# Nanobody substitutions against a Paenibacillus YopX protein

The target is a YopX protein domain-containing protein from Paenibacillus.

Target sequence: MKIYINNIQRDVDEGYVIDFVSSYGVGVATYIGEKPAPNKECFVEVDIEGVLRWGEDIEKCSAKLYKIEKLGNLIWIYGTLESLDEDGYAILRIGESIVSLETSGQNFPIGSNIKVKSSNVKLYDVGY

Starting nanobody, numbered sequentially along the chain: QVKLEESGGGSVQTGGSLRLTCAASGRGSSFFNMGWFRQAPGKEREFVSGINKKGRIAGYADSVKGRFTISRDNAKNTVDLQMNSLKPEDTAIYYCAALYRPDLATDPDDYKYWGQGTQVTVSS

This is the structural model for those sequences.
Amino acid sequence: MKIYINNIQRDVDEGYVIDFVSSYGVGVATYIGEKPAPNKECFVEVDIEGVLRWGEDIEKCSAKLYKIEKLGNLIWIYGTLESLDEDGYAILRIGESIVSLETSGQNFPIGSNIKVKSSNVKLYDVGY
Amino acid sequence: QVKLEESGGGSVQTGGSLRLTCAASGRGSSFFNMGWFRQAPGKEREFVSGINKKGRIAGYADSVKGRFTISRDNAKNTVDLQMNSLKPEDTAIYYCAALYRPDLATDPDDYKYWGQGTQVTVSS
Repeated sequence: MKIYINNIQRDVDEGYVIDFVSSYGVGVATYIGEKPAPNKECFVEVDIEGVLRWGEDIEKCSAKLYKIEKLGNLIWIYGTLESLDEDGYAILRIGESIVSLETSGQNFPIGSNIKVKSSNVKLYDVGY
Repeated sequence: QVKLEESGGGSVQTGGSLRLTCAASGRGSSFFNMGWFRQAPGKEREFVSGINKKGRIAGYADSVKGRFTISRDNAKNTVDLQMNSLKPEDTAIYYCAALYRPDLATDPDDYKYWGQGTQVTVSS
């Protein structure tokens, strides 16, 4: 996913909490790795840490949307459930990008439009 | 800053077993993808196996399938390679490697972070 880093909010043990802009909207996440340059474009992989509960952290969405929304330090990621394995490993499609999810509970059907909330999003620099 | 350290290497007889451990430490060491490569004398570095942060195994080299098992402990920030039924052909320096991106990478040129390597020697 291509992002623009607006600013670094703070340093943490795992990396840097940043505000970012993407073609899908604005967000907040922890950038993992070396200190990123603010006000610069970069390419990242998006990871949502922790086990997400169907019907709690993952909700059905009535419309097909590819969107990221920020609400304080919480973000919502909107997409399509592209795949789900027997062990709860899922792929969220958001436009040309994917996000891998660890899930538990009773899932929605594959192909469902969903939204995922988290305050524990990690961004991994692809190395450009 | 970021450090990958291999341990568990050594000498073993044909048919023996070894367990290699790679420990990642330092700021930003929560790599998404970690794996094992090996380099035998006079050969190029080859992919052995990889595992991501979600526990998905990237695969095994054909020469080690059914004999080697990769595993990961995110709490310890370690990746292990259990090597069973060892053969003289498994003799090599074994390298831990890591990268931040989640997709499968089997080309050593895609990996930015490397350990120093640990020698494995399998005698007849």

All structures and binding effects here are computed predictions, not measurements.

## Gly28 to His and Lys54 to Val

Computed binding goes down, and the variant has no reliable pose. Gly28 in CDR1 only grazes the target, whereas Lys54 in CDR2 forms a salt bridge with target Asp47 and a hydrogen bond to the backbone of target Ile48. Valine can make neither, a plausible but unisolated cause.

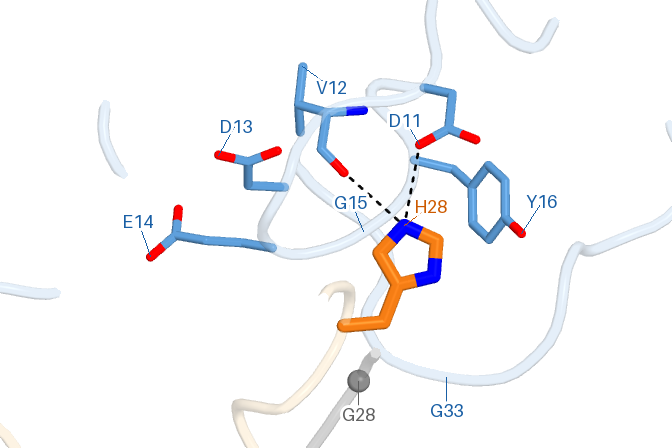
Gly28 to His near target Asp13 and Glu14, with the old side chain gray, the new orange and the target blue. The close-ups each come from a single predicted structure, whose polar contacts are dashed; the text follows the consensus of the predictions, so the two can differ.

## Pro102 to Val

This CDR3 substitution leaves computed binding about level. Valine keeps proline's packing against target Glu45 and adds a backbone hydrogen bond to it. Binder Lys53 loses its salt bridge with target Asp47, however, so gains and losses may cancel. The parent sequence stays.

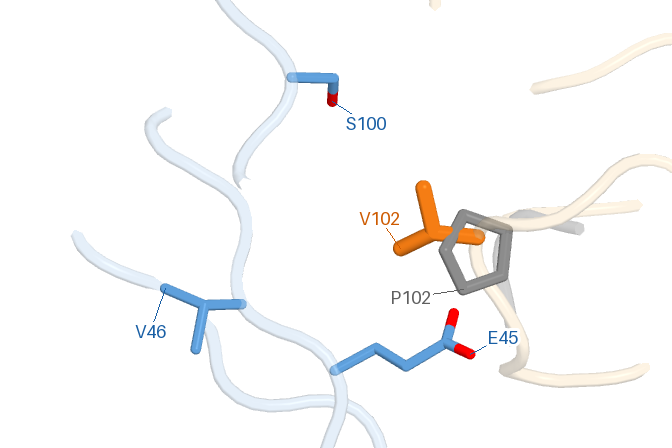
Pro102 to Val beside target Glu45 and Val46.

## Ser30 to Ala, Phe32 to Leu and Lys54 to Phe

The variant lowers computed binding and cannot be placed confidently. In the parent sequence, Ser30 hydrogen-bonds through its backbone to target Tyr124, and Phe32 rests against target Asp47 and Tyr124. Shrinking Phe32 or removing the polar tip at position 54 could each contribute.

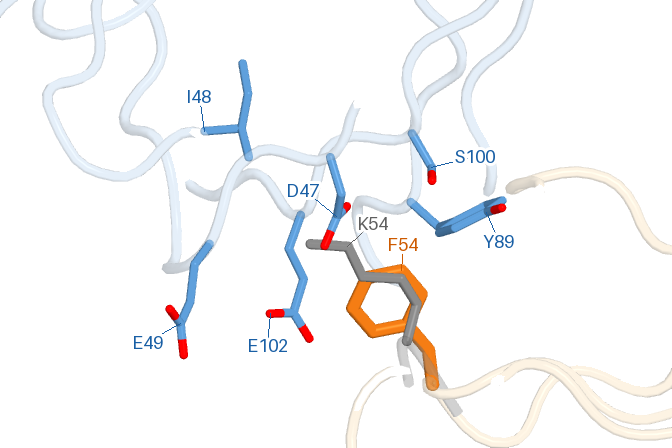
Lys54 to Phe near target Asp47, Tyr89 and Glu102.

## Lys53 to Tyr

Computed binding falls, with no dependable pose. Lys53 in CDR2 bridges the acidic target residues Asp47 and Glu49 and hydrogen-bonds to target Tyr124. A neutral ring probably cannot replace a positive charge between two carboxylates.

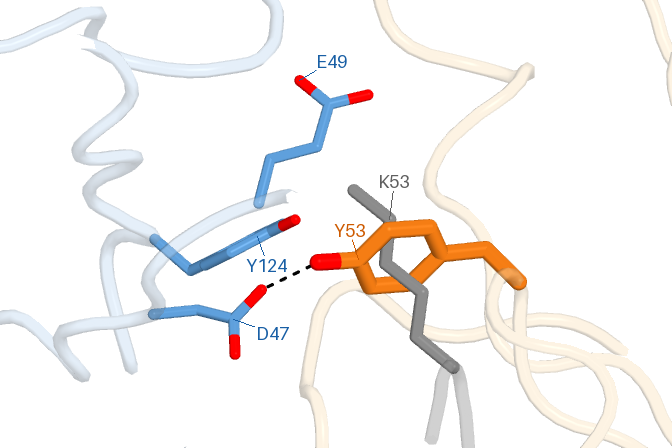
Lys53 to Tyr near target Asp47, Glu49 and Tyr124.

## Gly28 to Trp and Ser30 to Tyr

Together these take computed binding down and leave the placement uncertain. Two large rings enter CDR1, where glycine lay close to target Asp13, Glu14 and Ile32. Crowding is possible, but neither substitution can be singled out.

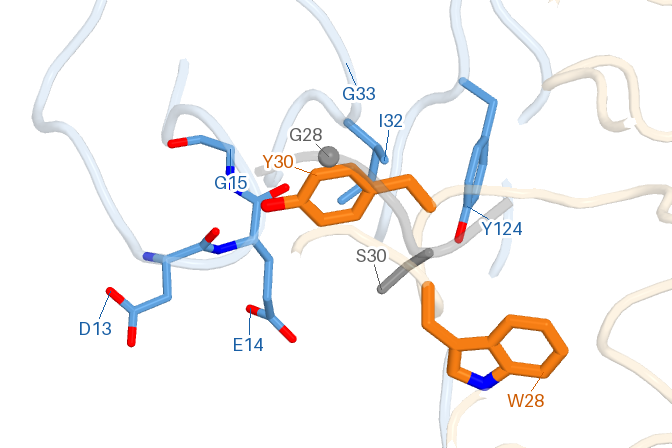
Ser30 to Tyr and Gly28 to Trp, laid onto the parent's pose near target Glu14, Ile32 and Tyr124.

## Gly28 to Asn

Computed binding hardly moves, and the parent sequence is retained. Glycine contributes little contact, so a small polar replacement may cost little, though the pose is too uncertain to show what asparagine touches.

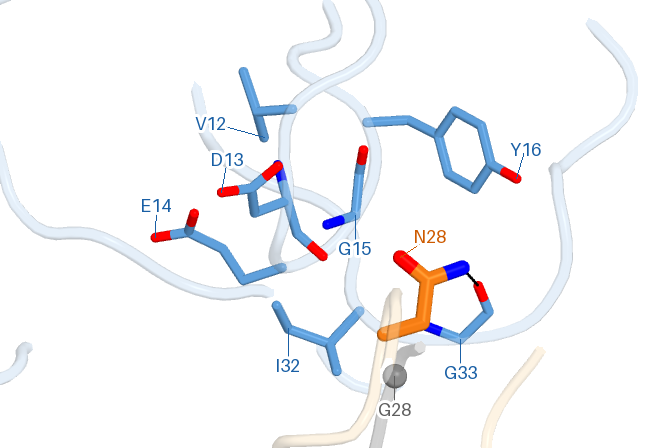
Gly28 to Asn near target Asp13, Glu14 and Ile32.

## Gly28 to Gln and Lys54 to Pro

Computed binding drops, and no trustworthy pose emerges. Proline cannot reproduce lysine's bonds to target Asp47 and Ile48, and it constrains the CDR2 backbone. Glutamine's share in the loss is unknown.

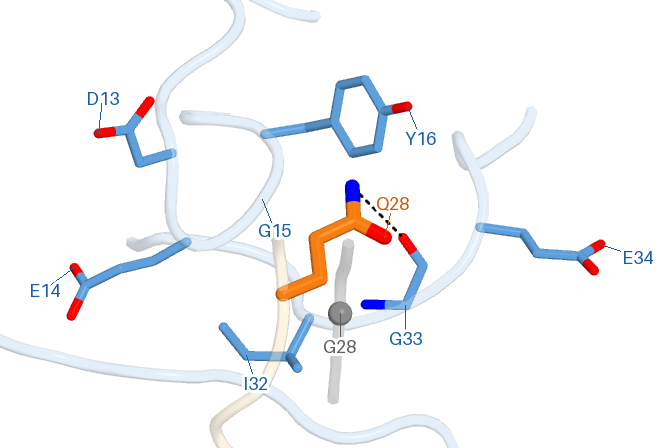
Gly28 to Gln near target Asp13, Glu14 and Ile32.

## Lys54 to Tyr, Pro102 to Val and Asp103 to Leu

Computed binding goes up, and this variant becomes the parent sequence. Tyr54 trades the salt bridge to target Asp47 for a hydrogen bond, keeps the bond to the target's Ile48 backbone, and packs against target Asp47, Tyr89 and Glu102.

In CDR3, Val102 makes its backbone bond to target Glu45. Both it and Leu103 touch target Ile98, a hydrophobic partner with which Asp103 had no steady contact. Binder Ser30 loses its bond to target Tyr124. Since Val102 alone changed little, the gain likely needs at least one of the other substitutions.

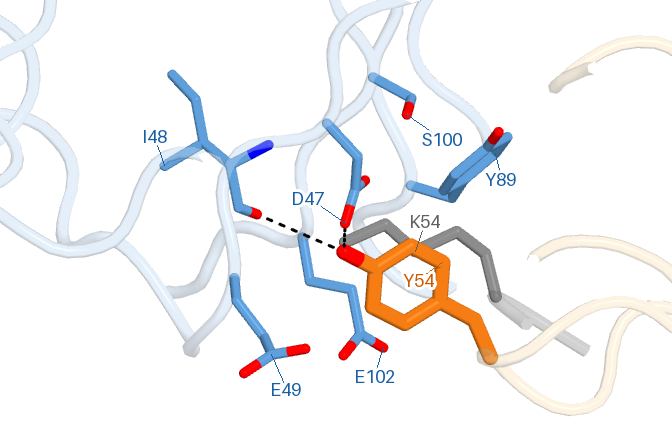
Lys54 to Tyr near target Asp47, Ile48, Tyr89 and Glu102.

## Lys112 to Leu

Computed binding declines, without a credible pose. Lys112 in CDR3 donates a hydrogen bond to the backbone of target Gly127. Leucine's side chain has no donor, which may explain the loss.

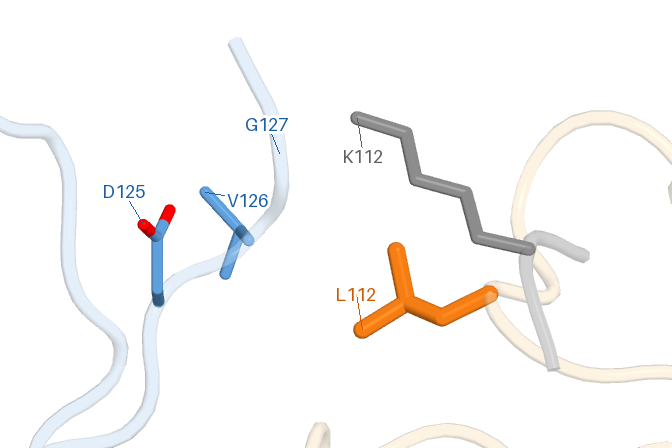
Lys112 to Leu near target Val126 and Gly127.

## Ser30 to Tyr, Phe31 to Ser and Phe32 to Leu

Computed binding goes down sharply, and the pose is unresolved. Ser30 and Phe31 only brush the target, but Phe32 lies against target Asp47 and Tyr124. Removing two neighboring rings may cost both packing and CDR1 shape, although the effects are not separated.

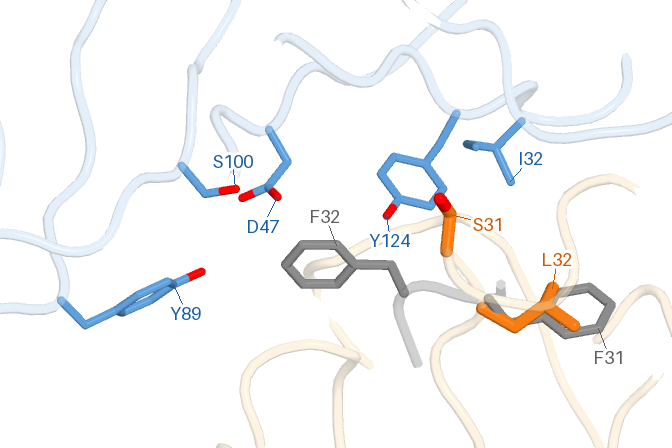
Phe32 to Leu and Phe31 to Ser, laid onto the parent's pose near target Asp47 and Tyr124.

## Asp107 to Ser

Computed binding is essentially unchanged. Neither side chain at this CDR3 position holds a steady contact with the target, and the substitution is not carried forward.

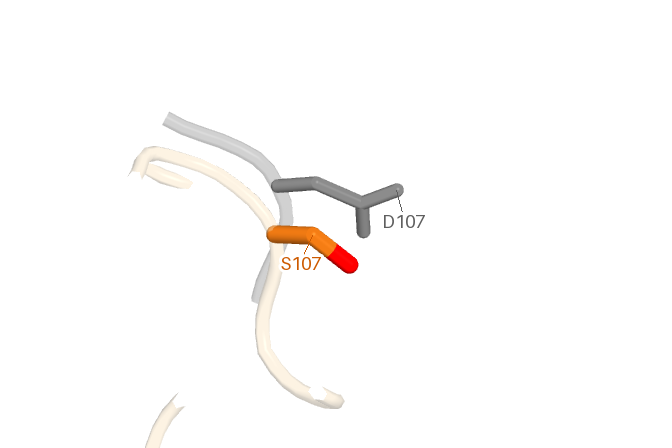
Asp107 to Ser, with no target residue close enough to draw.

## Tyr54 to Asn

This substitution brings computed binding down. Asparagine retains only the packing against target Glu102, apparently being too short to bond with target Asp47 and Ile48. Neighboring binder Lys53 also loses its bonds to target Glu49 and Tyr124.

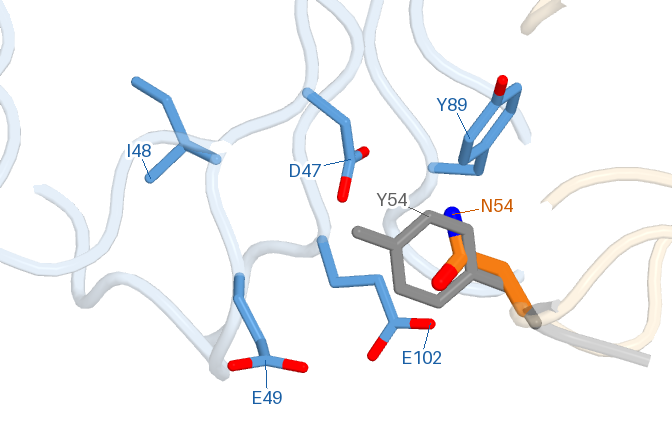
Tyr54 to Asn near target Asp47, Tyr89 and Glu102.

## Phe32 to Tyr and Arg56 to Trp

A large fall in computed binding follows, with no reliable placement. Arg56 in CDR2 forms salt bridges with target Asp85 and Asp87, which tryptophan cannot do. The added hydroxyl at position 32 might also disturb packing against target Asp47 and Tyr124.

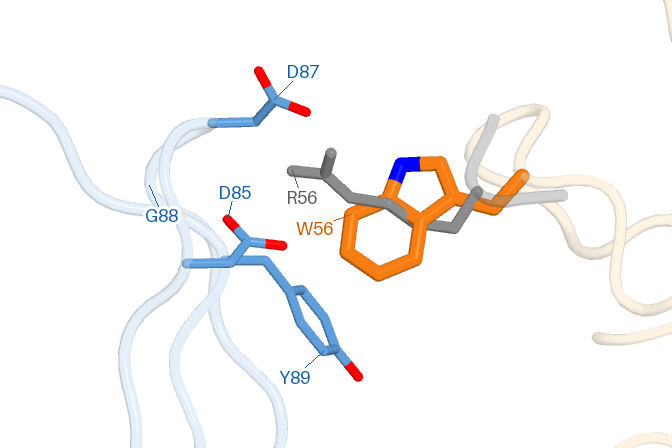
Arg56 to Trp near target Asp85, Asp87 and Tyr89.

## Ser30 to Asp, Tyr100 to Pro and Tyr113 to Arg

Computed binding drops steeply, and the pose is uncertain. Tyr100 in CDR3 covers target Ile32, Gly33, Tyr124 and Asp125, a surface proline is unlikely to span. Asp30 also puts negative charge near target Glu14, while Tyr113 had only grazed target Glu34. No single cause is isolated.

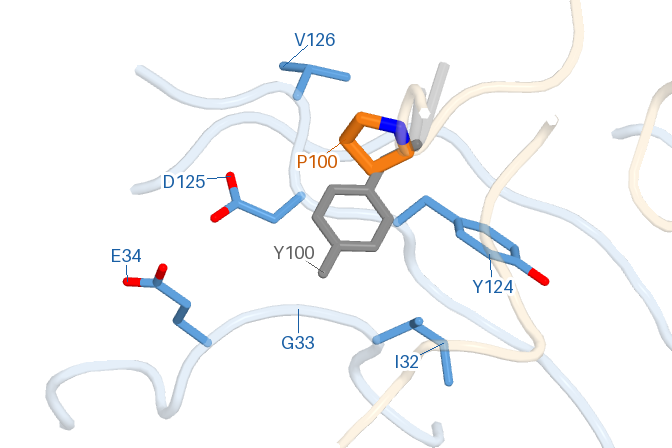
Tyr100 to Pro, laid onto the parent's pose near target Ile32, Gly33, Tyr124 and Asp125.

## Leu99 to Thr

Computed binding rises, making this the parent sequence. Neither residue steadily touches the target, so direct contacts do not explain the gain. Binder Arg101 shifts from packing against target Glu45 to packing and hydrogen bonding with target Tyr128, suggesting an indirect effect on CDR3 shape.

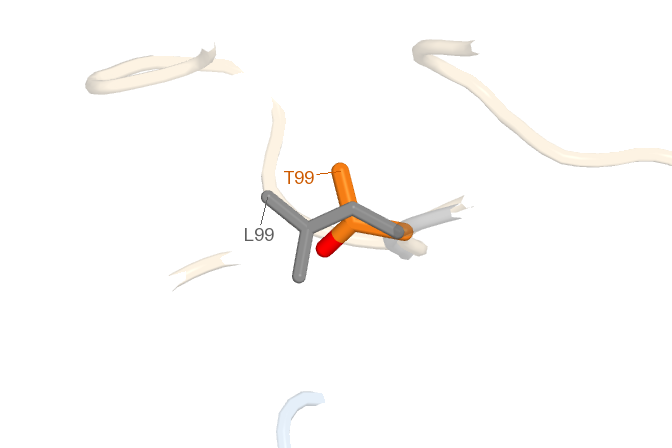
Leu99 to Thr, with no target residue close enough to draw.

## Ser30 to Tyr and Tyr111 to Phe

The pair raises computed binding, and both are carried forward. Tyr30 packs against target Glu14, which serine only skimmed, while position 111 in CDR3 has no steady contact before or after. Binder Val102 gains packing with target Tyr124, though Tyr54 loses its bond to target Ile48 and Arg101 its packing with target Tyr128.

Credit cannot be divided between the two. The earlier losses with Tyr30 may reflect its accompanying substitutions or a different parent sequence.

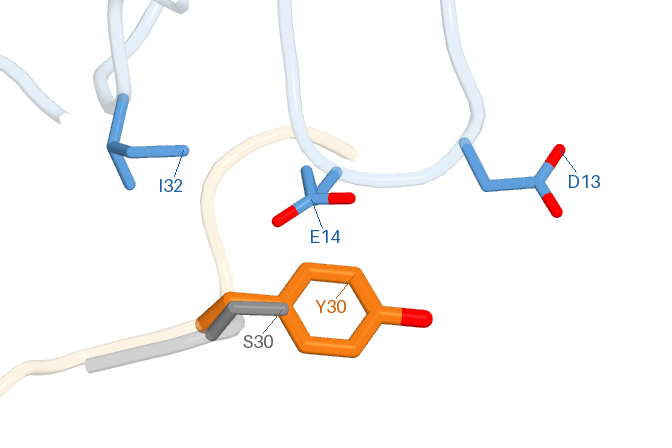
Ser30 to Tyr near target Asp13, Glu14 and Ile32.

## Tyr54 to Arg

Computed binding holds roughly steady, so Tyr54 stays. Arginine replaces tyrosine's hydrogen bond and packing with salt bridges to target Asp47 and Glu102, and bonds to the target's Ile48 backbone. Binder Lys53 loses its own bridge to target Asp47, which may offset those gains.

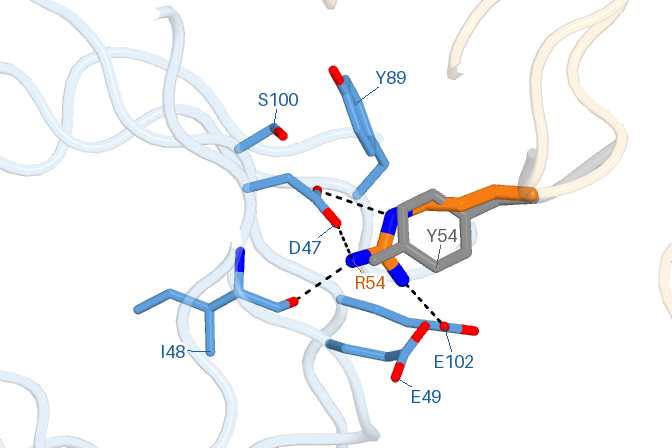
Tyr54 to Arg near target Asp47, Ile48 and Glu102.

## The final design

The best design carries Tyr30, Tyr54, Thr99, Val102, Leu103 and Phe111. Its computed binding is far above that of the starting nanobody, and its predicted interface is moderately confident.

Final sequence: QVKLEESGGGSVQTGGSLRLTCAASGRGSYFFNMGWFRQAPGKEREFVSGINKYGRIAGYADSVKGRFTISRDNAKNTVDLQMNSLKPEDTAIYYCAATYRVLLATDPDDFKYWGQGTQVTVSS

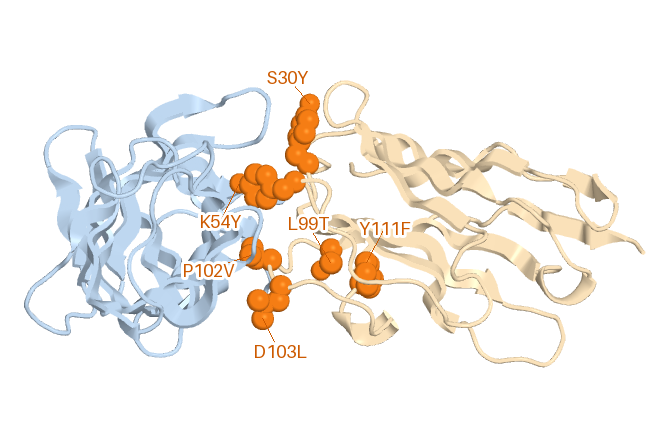
The final complex, with the target pale blue, the binder pale orange and the substituted side chains as orange spheres.

## What the predictions favor against this target

The predictions favor positive CDR2 side chains facing acidic patches: Lys53 against target Asp47 and Glu49, and Arg56 against target Asp85 and Asp87. Position 54 appears to need a long side chain that can hydrogen-bond to target Asp47, as tyrosine, arginine and lysine do.

Aromatic packing comes from binder Phe32 and Tyr100, both against target Tyr124, and from Tyr30 against target Glu14. In CDR3, Arg101 and Val102 engage target Glu45, hydrophobic Leu103 meets target Ile98, and threonine is preferred to leucine at position 99. Binder Arg27, never varied, bonds to the target's Val12 to Tyr16 stretch.

The predictions argue against tyrosine at binder position 53, asparagine at 54 and leucine at 112. Replacing Phe32, Arg56 or Tyr100, enlarging Gly28 beyond asparagine, or making position 54 nonpolar also looks unfavorable, though that evidence comes only from combined substitutions.